# Minibinder Design Against an HK97 gp10 Family Phage Protein

The target was an HK97 gp10 family phage protein from Gammaproteobacteria.

Target sequence: MADKNIYDLFKGTLDVTNEALEKNRDSKVIGTLISAADKTLNGHKAGVEIYAEDPDKPFDYFTVRYLDGKIELYARGKSEHDTEWKVSKDYLQSVVDEPQKYIDNPTKLNFDWLKVRLPDSARSLLDKAS

Starting binder sequence: NKEEEKEKMFAAIAAIIVALADGIISPEEAKEKFEKQRKKNEKIFRKILFFLLIEALLGKLIKDMDPEEFKKEFKRNFLN

Every structure described here, and every gain, loss or lack of change in binding, was a computational estimate rather than a measurement.

## Round 1

The replacements were leucine 52 to aspartate, lysine 60 to glutamine and glutamate 73 to isoleucine. Leu52 had no stable target contact, Lys60 lay against the target's Tyr91, and Glu73 grazed its Lys86. This variant's predicted binding was weaker than that of the parent sequence, here the starting binder.

Gln60 only brushed target Lys101 and Lys108, and the other two made no lasting contact. Placing a charge at position 52, within a hydrophobic stretch of helix 3, may have been costly.

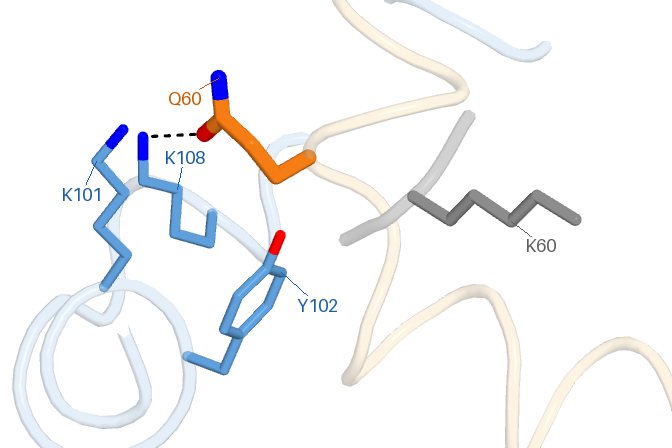
Lysine 60 to glutamine near target Lys101, Tyr102 and Lys108, with the old binder laid onto the new pose (old side chain gray, new orange, target blue). These views use one predicted model apiece and draw its polar contacts as dashes; the text counts only contacts that most of the models share.

## Round 2

The binder was modified by changing leucine 53 to lysine, leucine 57 to glutamine and glutamate 73 to asparagine. Leu53 had touched target Tyr66, Leu57 had nestled among target Thr17, Ala20, Leu21 and Ile30, and Glu73 had grazed target Lys86. Predicted affinity fell sharply.

No reliable bound arrangement emerged. Burying charged or polar groups without partners is expensive, so the two leucine replacements were the likeliest cause.

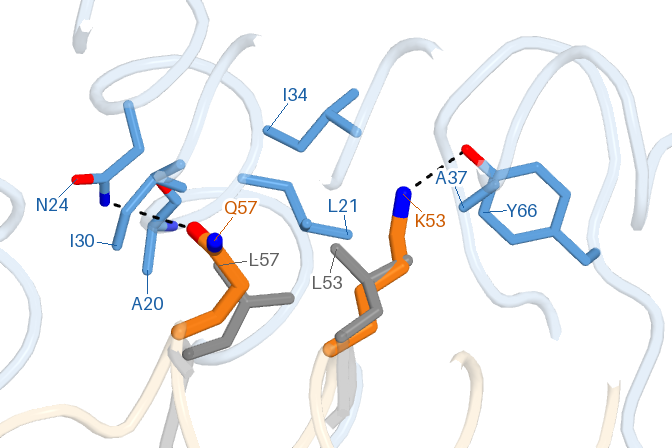
Leucine 57 to glutamine and leucine 53 to lysine, near target Ala20, Leu21, Ile30 and Tyr66.

## Round 3

Alanine 11 was changed to phenylalanine, lysine 33 to asparagine and leucine 58 to tyrosine. Ala11 had touched target Ala122, and Leu58 target Thr17, Trp85 and Tyr91; Lys33 had no regular partner. In the model, the binder held the target as before.

Phe11 reached target Leu118 and Pro119. Tyr58 kept the leucine's partners, added target Val95 and Tyr102, and hydrogen-bonded to target Thr13 and Thr17. Lost packing at binder Ala56 and Leu57 may have offset these gains.

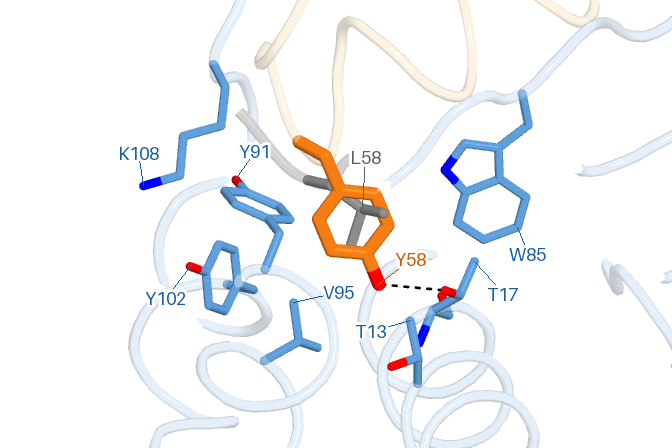
Leucine 58 to tyrosine among target Thr13, Thr17, Trp85, Tyr91, Val95 and Tyr102.

## Round 4

This round tried leucine 20 to phenylalanine and glutamine 37 to arginine. Leu20, in helix 1, had rested on target Lys28, Val29 and Thr32, with a backbone hydrogen bond to Lys28; Gln37 had no persistent contact. Modelled binding dropped.

Phe20 lost both Val29 and the hydrogen bond, suggesting that a rigid ring fitted this site poorly. Arg37 merely skimmed target Ser130.

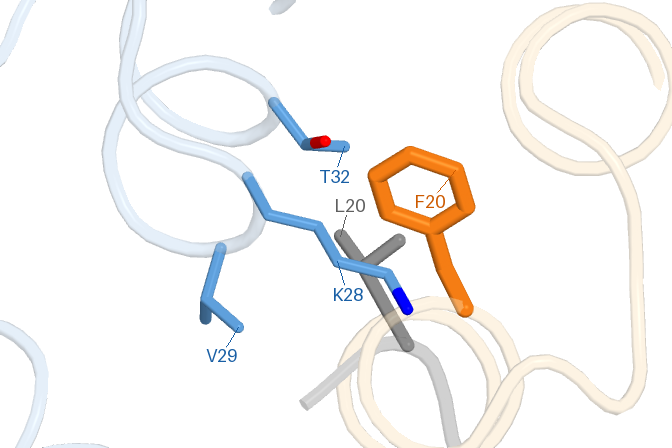
Leucine 20 to phenylalanine beside target Lys28, Val29 and Thr32.

## Round 5

The replacements were alanine 56 to serine and arginine 76 to isoleucine. Ala56 had touched target Phe111, while Arg76 lay on target Pro55 and Lys86 and formed a salt bridge with target Asp56. The pair was expected to leave affinity intact.

Ser56 met target Leu109 instead, and Ile76 kept the arginine's packing. Losing the salt bridge was perhaps balanced by relieving repulsion from Lys86.

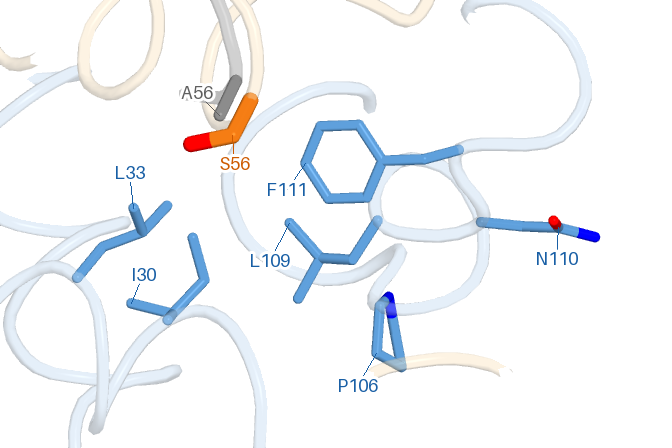
Alanine 56 to serine near target Leu109 and Phe111.

## Round 6

Alanine 11 became aspartate, alanine 56 leucine and aspartate 66 serine. The alanines had touched target Ala122 and Phe111, respectively, and Asp66 had grazed target Arg117. Predicted binding was on par with the parent sequence.

Asp11 formed a salt bridge with Arg117, but binder Met65 lost its backbone hydrogen bond to that residue, possibly an even trade. Leu56 stayed on Phe111, and Ser66 had no partner.

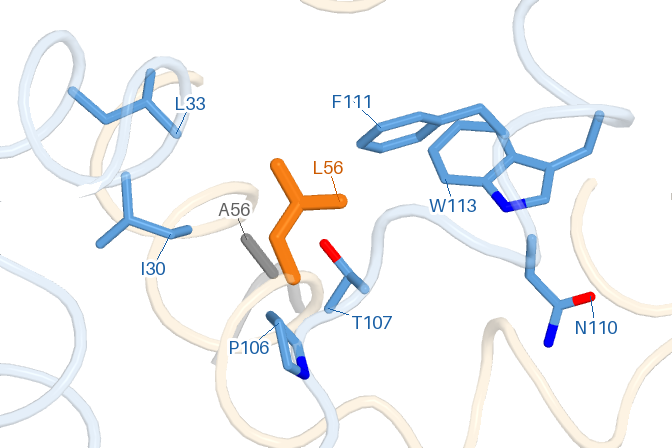
Alanine 56 to leucine near target Ile30, Leu33 and Phe111.

## Round 7

The binder was altered through alanine 56 to phenylalanine and lysine 60 to glutamate, at sites touching target Phe111 and Tyr91, respectively. Its computed affinity held steady.

Phe56 spread across target Leu33, Leu109 and Phe111, and Glu60 paired with target Lys101, while binder Leu57 lost target Ile30. Position 56 apparently accepted side chains of very different sizes without rewarding bulk.

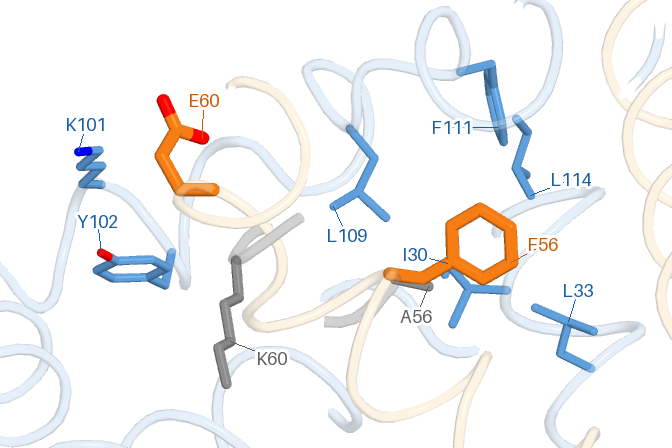
Alanine 56 to phenylalanine and lysine 60 to glutamate, near target Leu33, Lys101, Leu109 and Phe111.

## Round 8

The replacements were alanine 14 to leucine, lysine 31 to leucine and lysine 60 to glutamate. The original residues had touched target Leu114, Thr32 and Tyr91, respectively. With these in place, the binder was predicted to bind more tightly, and the variant became the parent sequence.

Leu14 reached target Leu118, Leu31 covered target Thr32, Ser35 and Ala36, and Glu60 again paired with target Lys101. Since that salt bridge had brought no net gain in round 7, the added nonpolar packing was the more plausible explanation, although neither leucine was tested alone.

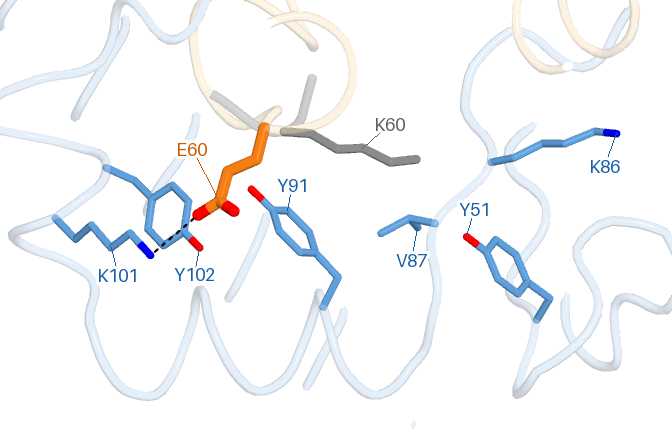
Lysine 60 to glutamate near target Tyr91, Lys101 and Tyr102.

## Round 9

Leucine 58 to isoleucine, aspartate 66 to threonine and asparagine 77 to glutamine were tried next. Leu58 now lay on target Trp85 and Tyr102, while Asp66 and Asn77 brushed target Trp113 and Lys86. Binding was unchanged, according to the model.

Ile58 kept both aromatic partners and a backbone hydrogen bond to target Tyr91, and added target Thr17. The other two stayed peripheral. As in round 3, this site seemed to accept another large, mostly nonpolar residue.

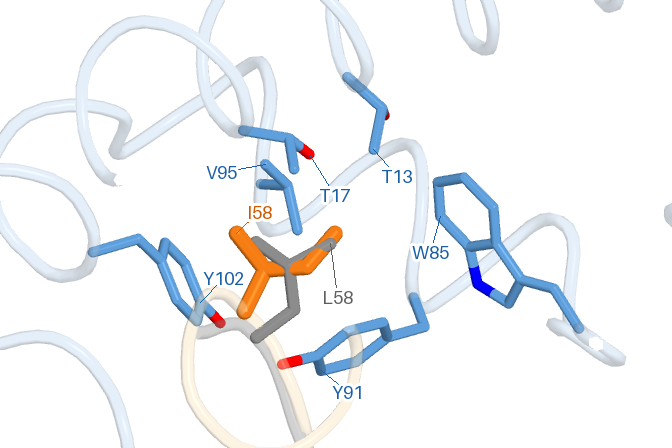
Leucine 58 to isoleucine among target Thr17, Trp85, Tyr91 and Tyr102.

## Round 10

Leucine 20 was changed to serine and aspartate 22 to tryptophan. Leu20 had covered target Val29 and Thr32 and hydrogen-bonded through its backbone to target Lys28; Asp22 had paired with target Lys115. The replacements were expected to lower affinity.

Ser20 hydrogen-bonded to Thr32 but lost Val29 and Lys28. Trp22 traded the salt bridge for packing on target Phe111 and Lys115. Either could have hurt, but the echo of round 4 suggested that leucine suited position 20.

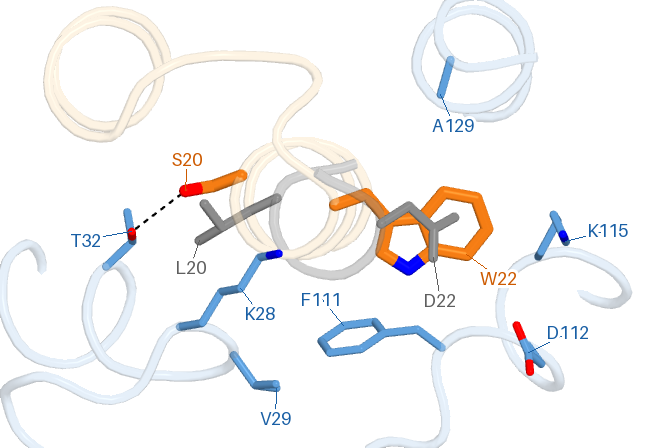
Leucine 20 to serine and aspartate 22 to tryptophan, near target Lys28, Val29, Thr32, Phe111 and Lys115.

## Round 11

The replacements were alanine 15 to tyrosine, valine 18 to phenylalanine and arginine 76 to aspartate. On the target, Ala15 had touched Ala122 and Leu125, Val18 had touched Lys115 and Leu126, and Arg76 had met Pro55, Asp56 and Lys86. Modelled binding matched that of the parent sequence.

Tyr15 lay on target Leu126, and Phe18 on target Phe111, Leu114 and Lys115. Asp76 sat near the like charge of target Asp56; as in round 5, the arginine's salt bridge appeared dispensable.

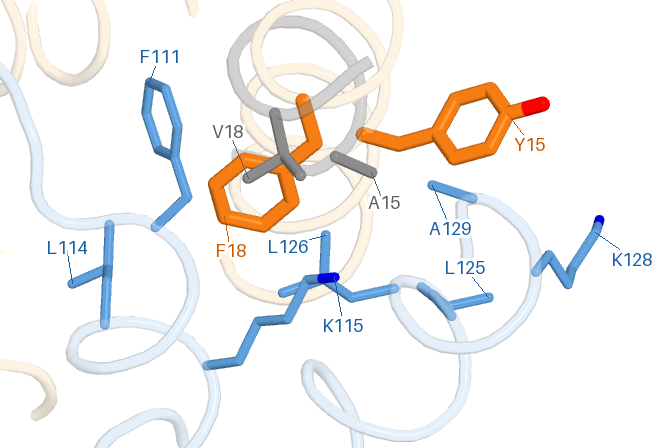
Alanine 15 to tyrosine and valine 18 to phenylalanine, near target Phe111, Leu114, Lys115 and Leu126.

## Round 12

The binder was modified through valine 18 to isoleucine and isoleucine 24 to glutamate. Val18 had touched target Lys115 and Leu126, and Ile24, in a loop, target Ala129. Predicted affinity rose, and this variant became the parent sequence.

Ile18 only skimmed target Leu109, Asn110, Phe111 and Lys115, and Glu24 had no stable partner, so their own contacts did not explain the gain. The binder shifted, however, letting its Glu7 hydrogen-bond to target Ser121 and the backbone of target Ala122. The benefit may have come from this repositioning.

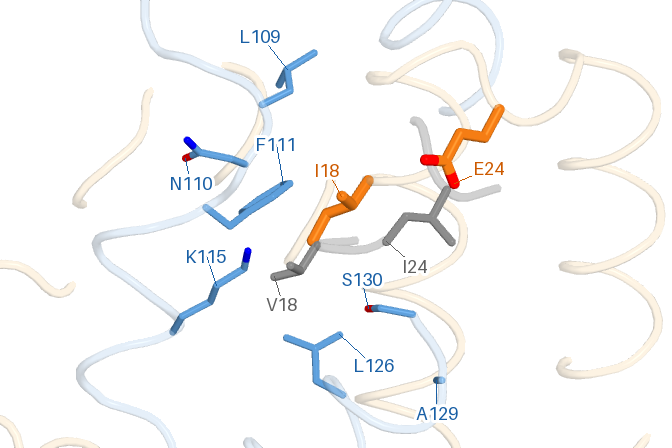
Valine 18 to isoleucine and isoleucine 24 to glutamate, near target Phe111, Lys115, Leu126 and Ala129.

## Round 13

Alanine 56 was changed to serine and leucine 61 to phenylalanine. They had rested on target Phe111 and Tyr91, respectively. The resulting binder was predicted to hold the target more loosely.

Ser56 touched target Ile30, Phe61 found no lasting partner, and binder Glu7 lost its hold on target Ala122. Serine had been tolerated in round 5, which pointed to position 61, though the parent sequence had since changed.

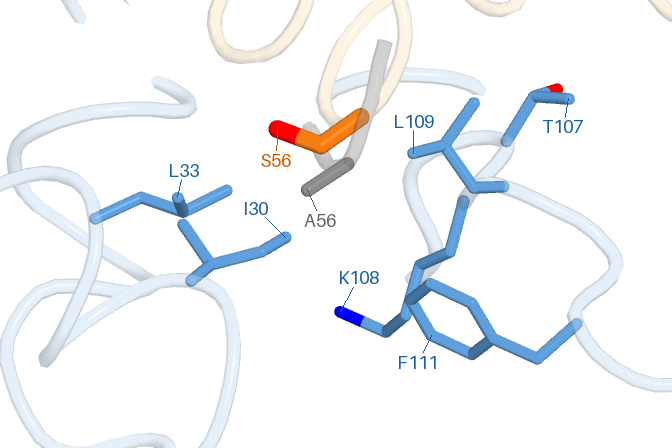
Alanine 56 to serine near target Ile30, Leu33 and Phe111.

## Round 14

This round tried lysine 43 to arginine, phenylalanine 45 to tryptophan and arginine 46 to isoleucine. Lys43 had grazed target Asp82, and Phe45 had lain on target Thr40. Arg46 had hydrogen-bonded to the backbone of Thr40 and touched target Leu41 and His44. Modelled binding dropped steeply.

Arg43 had no partner. Trp45 added target Ala36 and a hydrogen bond to Thr40, while Ile46 kept the packing but could not donate the arginine's hydrogen bond. That loss, or the larger ring, may have driven an accompanying shift that broke binder Glu7's hydrogen bonds.

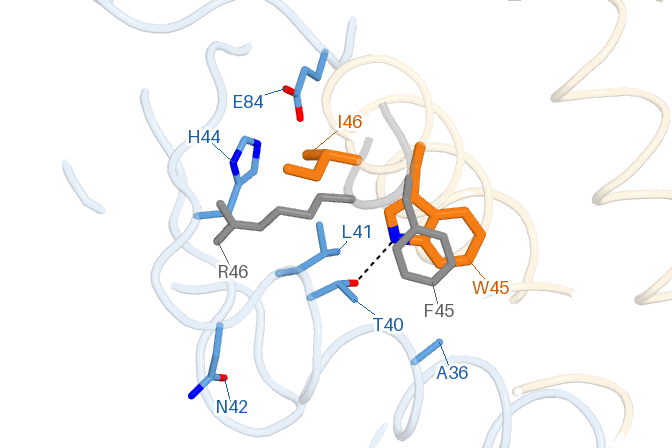
Arginine 46 to isoleucine and phenylalanine 45 to tryptophan, near target Ala36, Thr40, Leu41 and His44.

## Round 15

The replacements were leucine 57 to histidine and phenylalanine 74 to leucine. Leu57 had sat among target Ala20, Leu21 and Ile30, and Phe74 on target Leu118, Pro119 and Ala122. Together they were expected to reduce affinity.

The binder shifted, His57 merely brushed target Tyr91, and Leu74 kept only Leu118. Both hydrophobic patches lost coverage, and, as in round 2, a polar residue seemed ill suited to position 57.

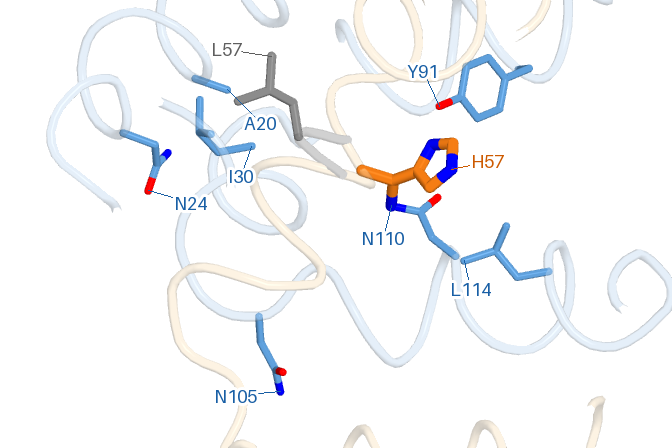
Leucine 57 to histidine near target Ala20, Ile30 and Tyr91.

## Round 16

Phenylalanine 34 became tyrosine and leucine 49 valine. Phe34 had touched target Leu33 and Ala36, and Leu49 target Ala36, Ala37 and Leu41. Predicted binding was weaker than that of the parent sequence.

Tyr34 exchanged Leu33 for target Thr32, and Val49 reached only Ala37. The binder shifted, and its Glu7 lost its hydrogen bonds. Valine was probably too short here, though the added hydroxyl at position 34 may also have mattered.

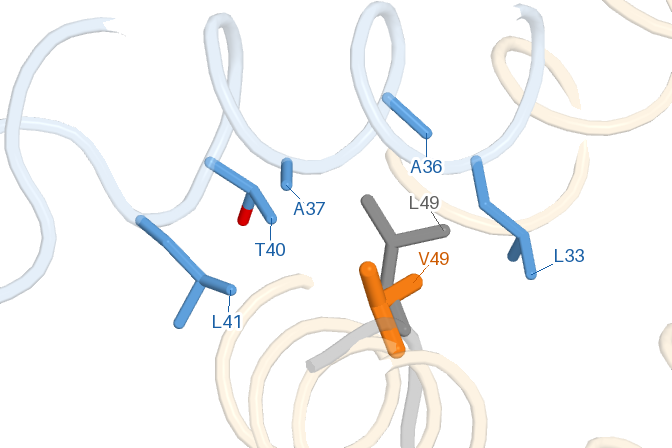
Leucine 49 to valine facing target Ala36, Ala37 and Leu41.

## Round 17

The binder was altered through alanine 15 to proline and proline 27 to lysine. Ala15 had touched target Ala129, and Pro27 target Lys28 and Thr32. Computed affinity fell.

Pro15 kept its contact, and Lys27 gave up Lys28 while hydrogen-bonding to target Ser35. Proline lacks the backbone hydrogen needed within a helix, so it may have distorted helix 1, consistent with binder Glu7 losing its hydrogen bonds.

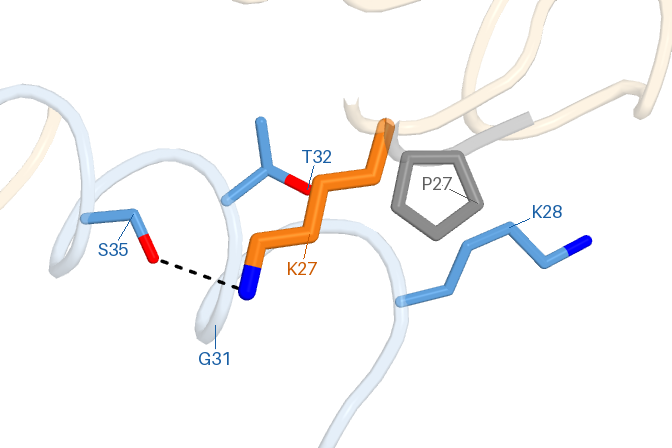
Proline 27 to lysine near target Lys28, Thr32 and Ser35.

## Round 18

The replacements were proline 27 to aspartate, proline 67 to aspartate and phenylalanine 70 to tyrosine. Pro27 had touched target Lys28 and Thr32, Pro67 target Arg117, and Phe70 target Leu114 and Arg117. This binder was predicted to bind more loosely.

Asp67 gained a salt bridge with Arg117 and Tyr70 kept its partners, but Asp27 lost Lys28, as lysine had. Both prolines lay near the starts of helices, where their rigidity may have helped position the binder.

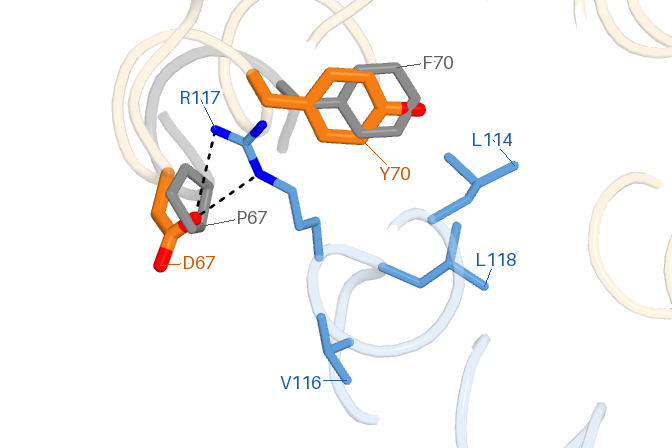
Phenylalanine 70 to tyrosine and proline 67 to aspartate, near target Leu114, Arg117 and Leu118.

## The Final Design and the Target's Preferences

The best design was that of round 12, carrying Leu14, Ile18, Glu24, Leu31 and Glu60. Its predicted binding was far stronger than the starting binder's, and its interface was modelled with confidence.

Final binder sequence: NKEEEKEKMFAAILAIIIALADGEISPEEALEKFEKQRKKNEKIFRKILFFLLIEALLGELIKDMDPEEFKKEFKRNFLN

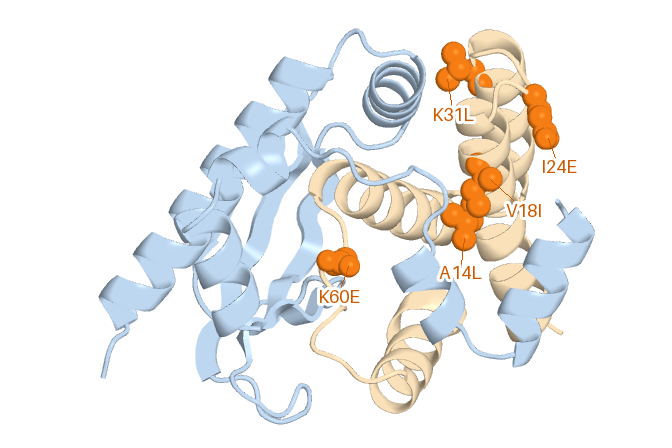
The final complex, with the target pale blue, the binder pale orange and the side chains that differ from the start as orange spheres.

The predictions favored a hydrophobic core centred on the binder's helix 3: Leu49 against target Ala36, Ala37 and Leu41, Leu53 against target Leu21 and Leu33, and Leu57 against target Ala20, Leu21 and Ile30. Binder Phe50 and Ile54 also packed extensively there but were never varied. Around this core, the favored binder residues were leucines at 14, 20, 31 and 61, prolines at 27 and 67, and Phe74 over target Leu118 and Pro119. Binder Arg46 and Glu7 supplied hydrogen bonds to target Thr40 and to target Ser121 and Ala122, respectively.

Binder positions 11, 56, 58 and 76 were permissive, and added bulk or new salt bridges did not reliably improve predicted binding. Even Glu60 ended against target Trp113 rather than paired with Lys101. Because replacements always came in groups, individual preferences remained inferences. Taken together, the predictions argued against polar or shortened side chains in the core, proline within helix 1, and changing Phe45 and Arg46 together.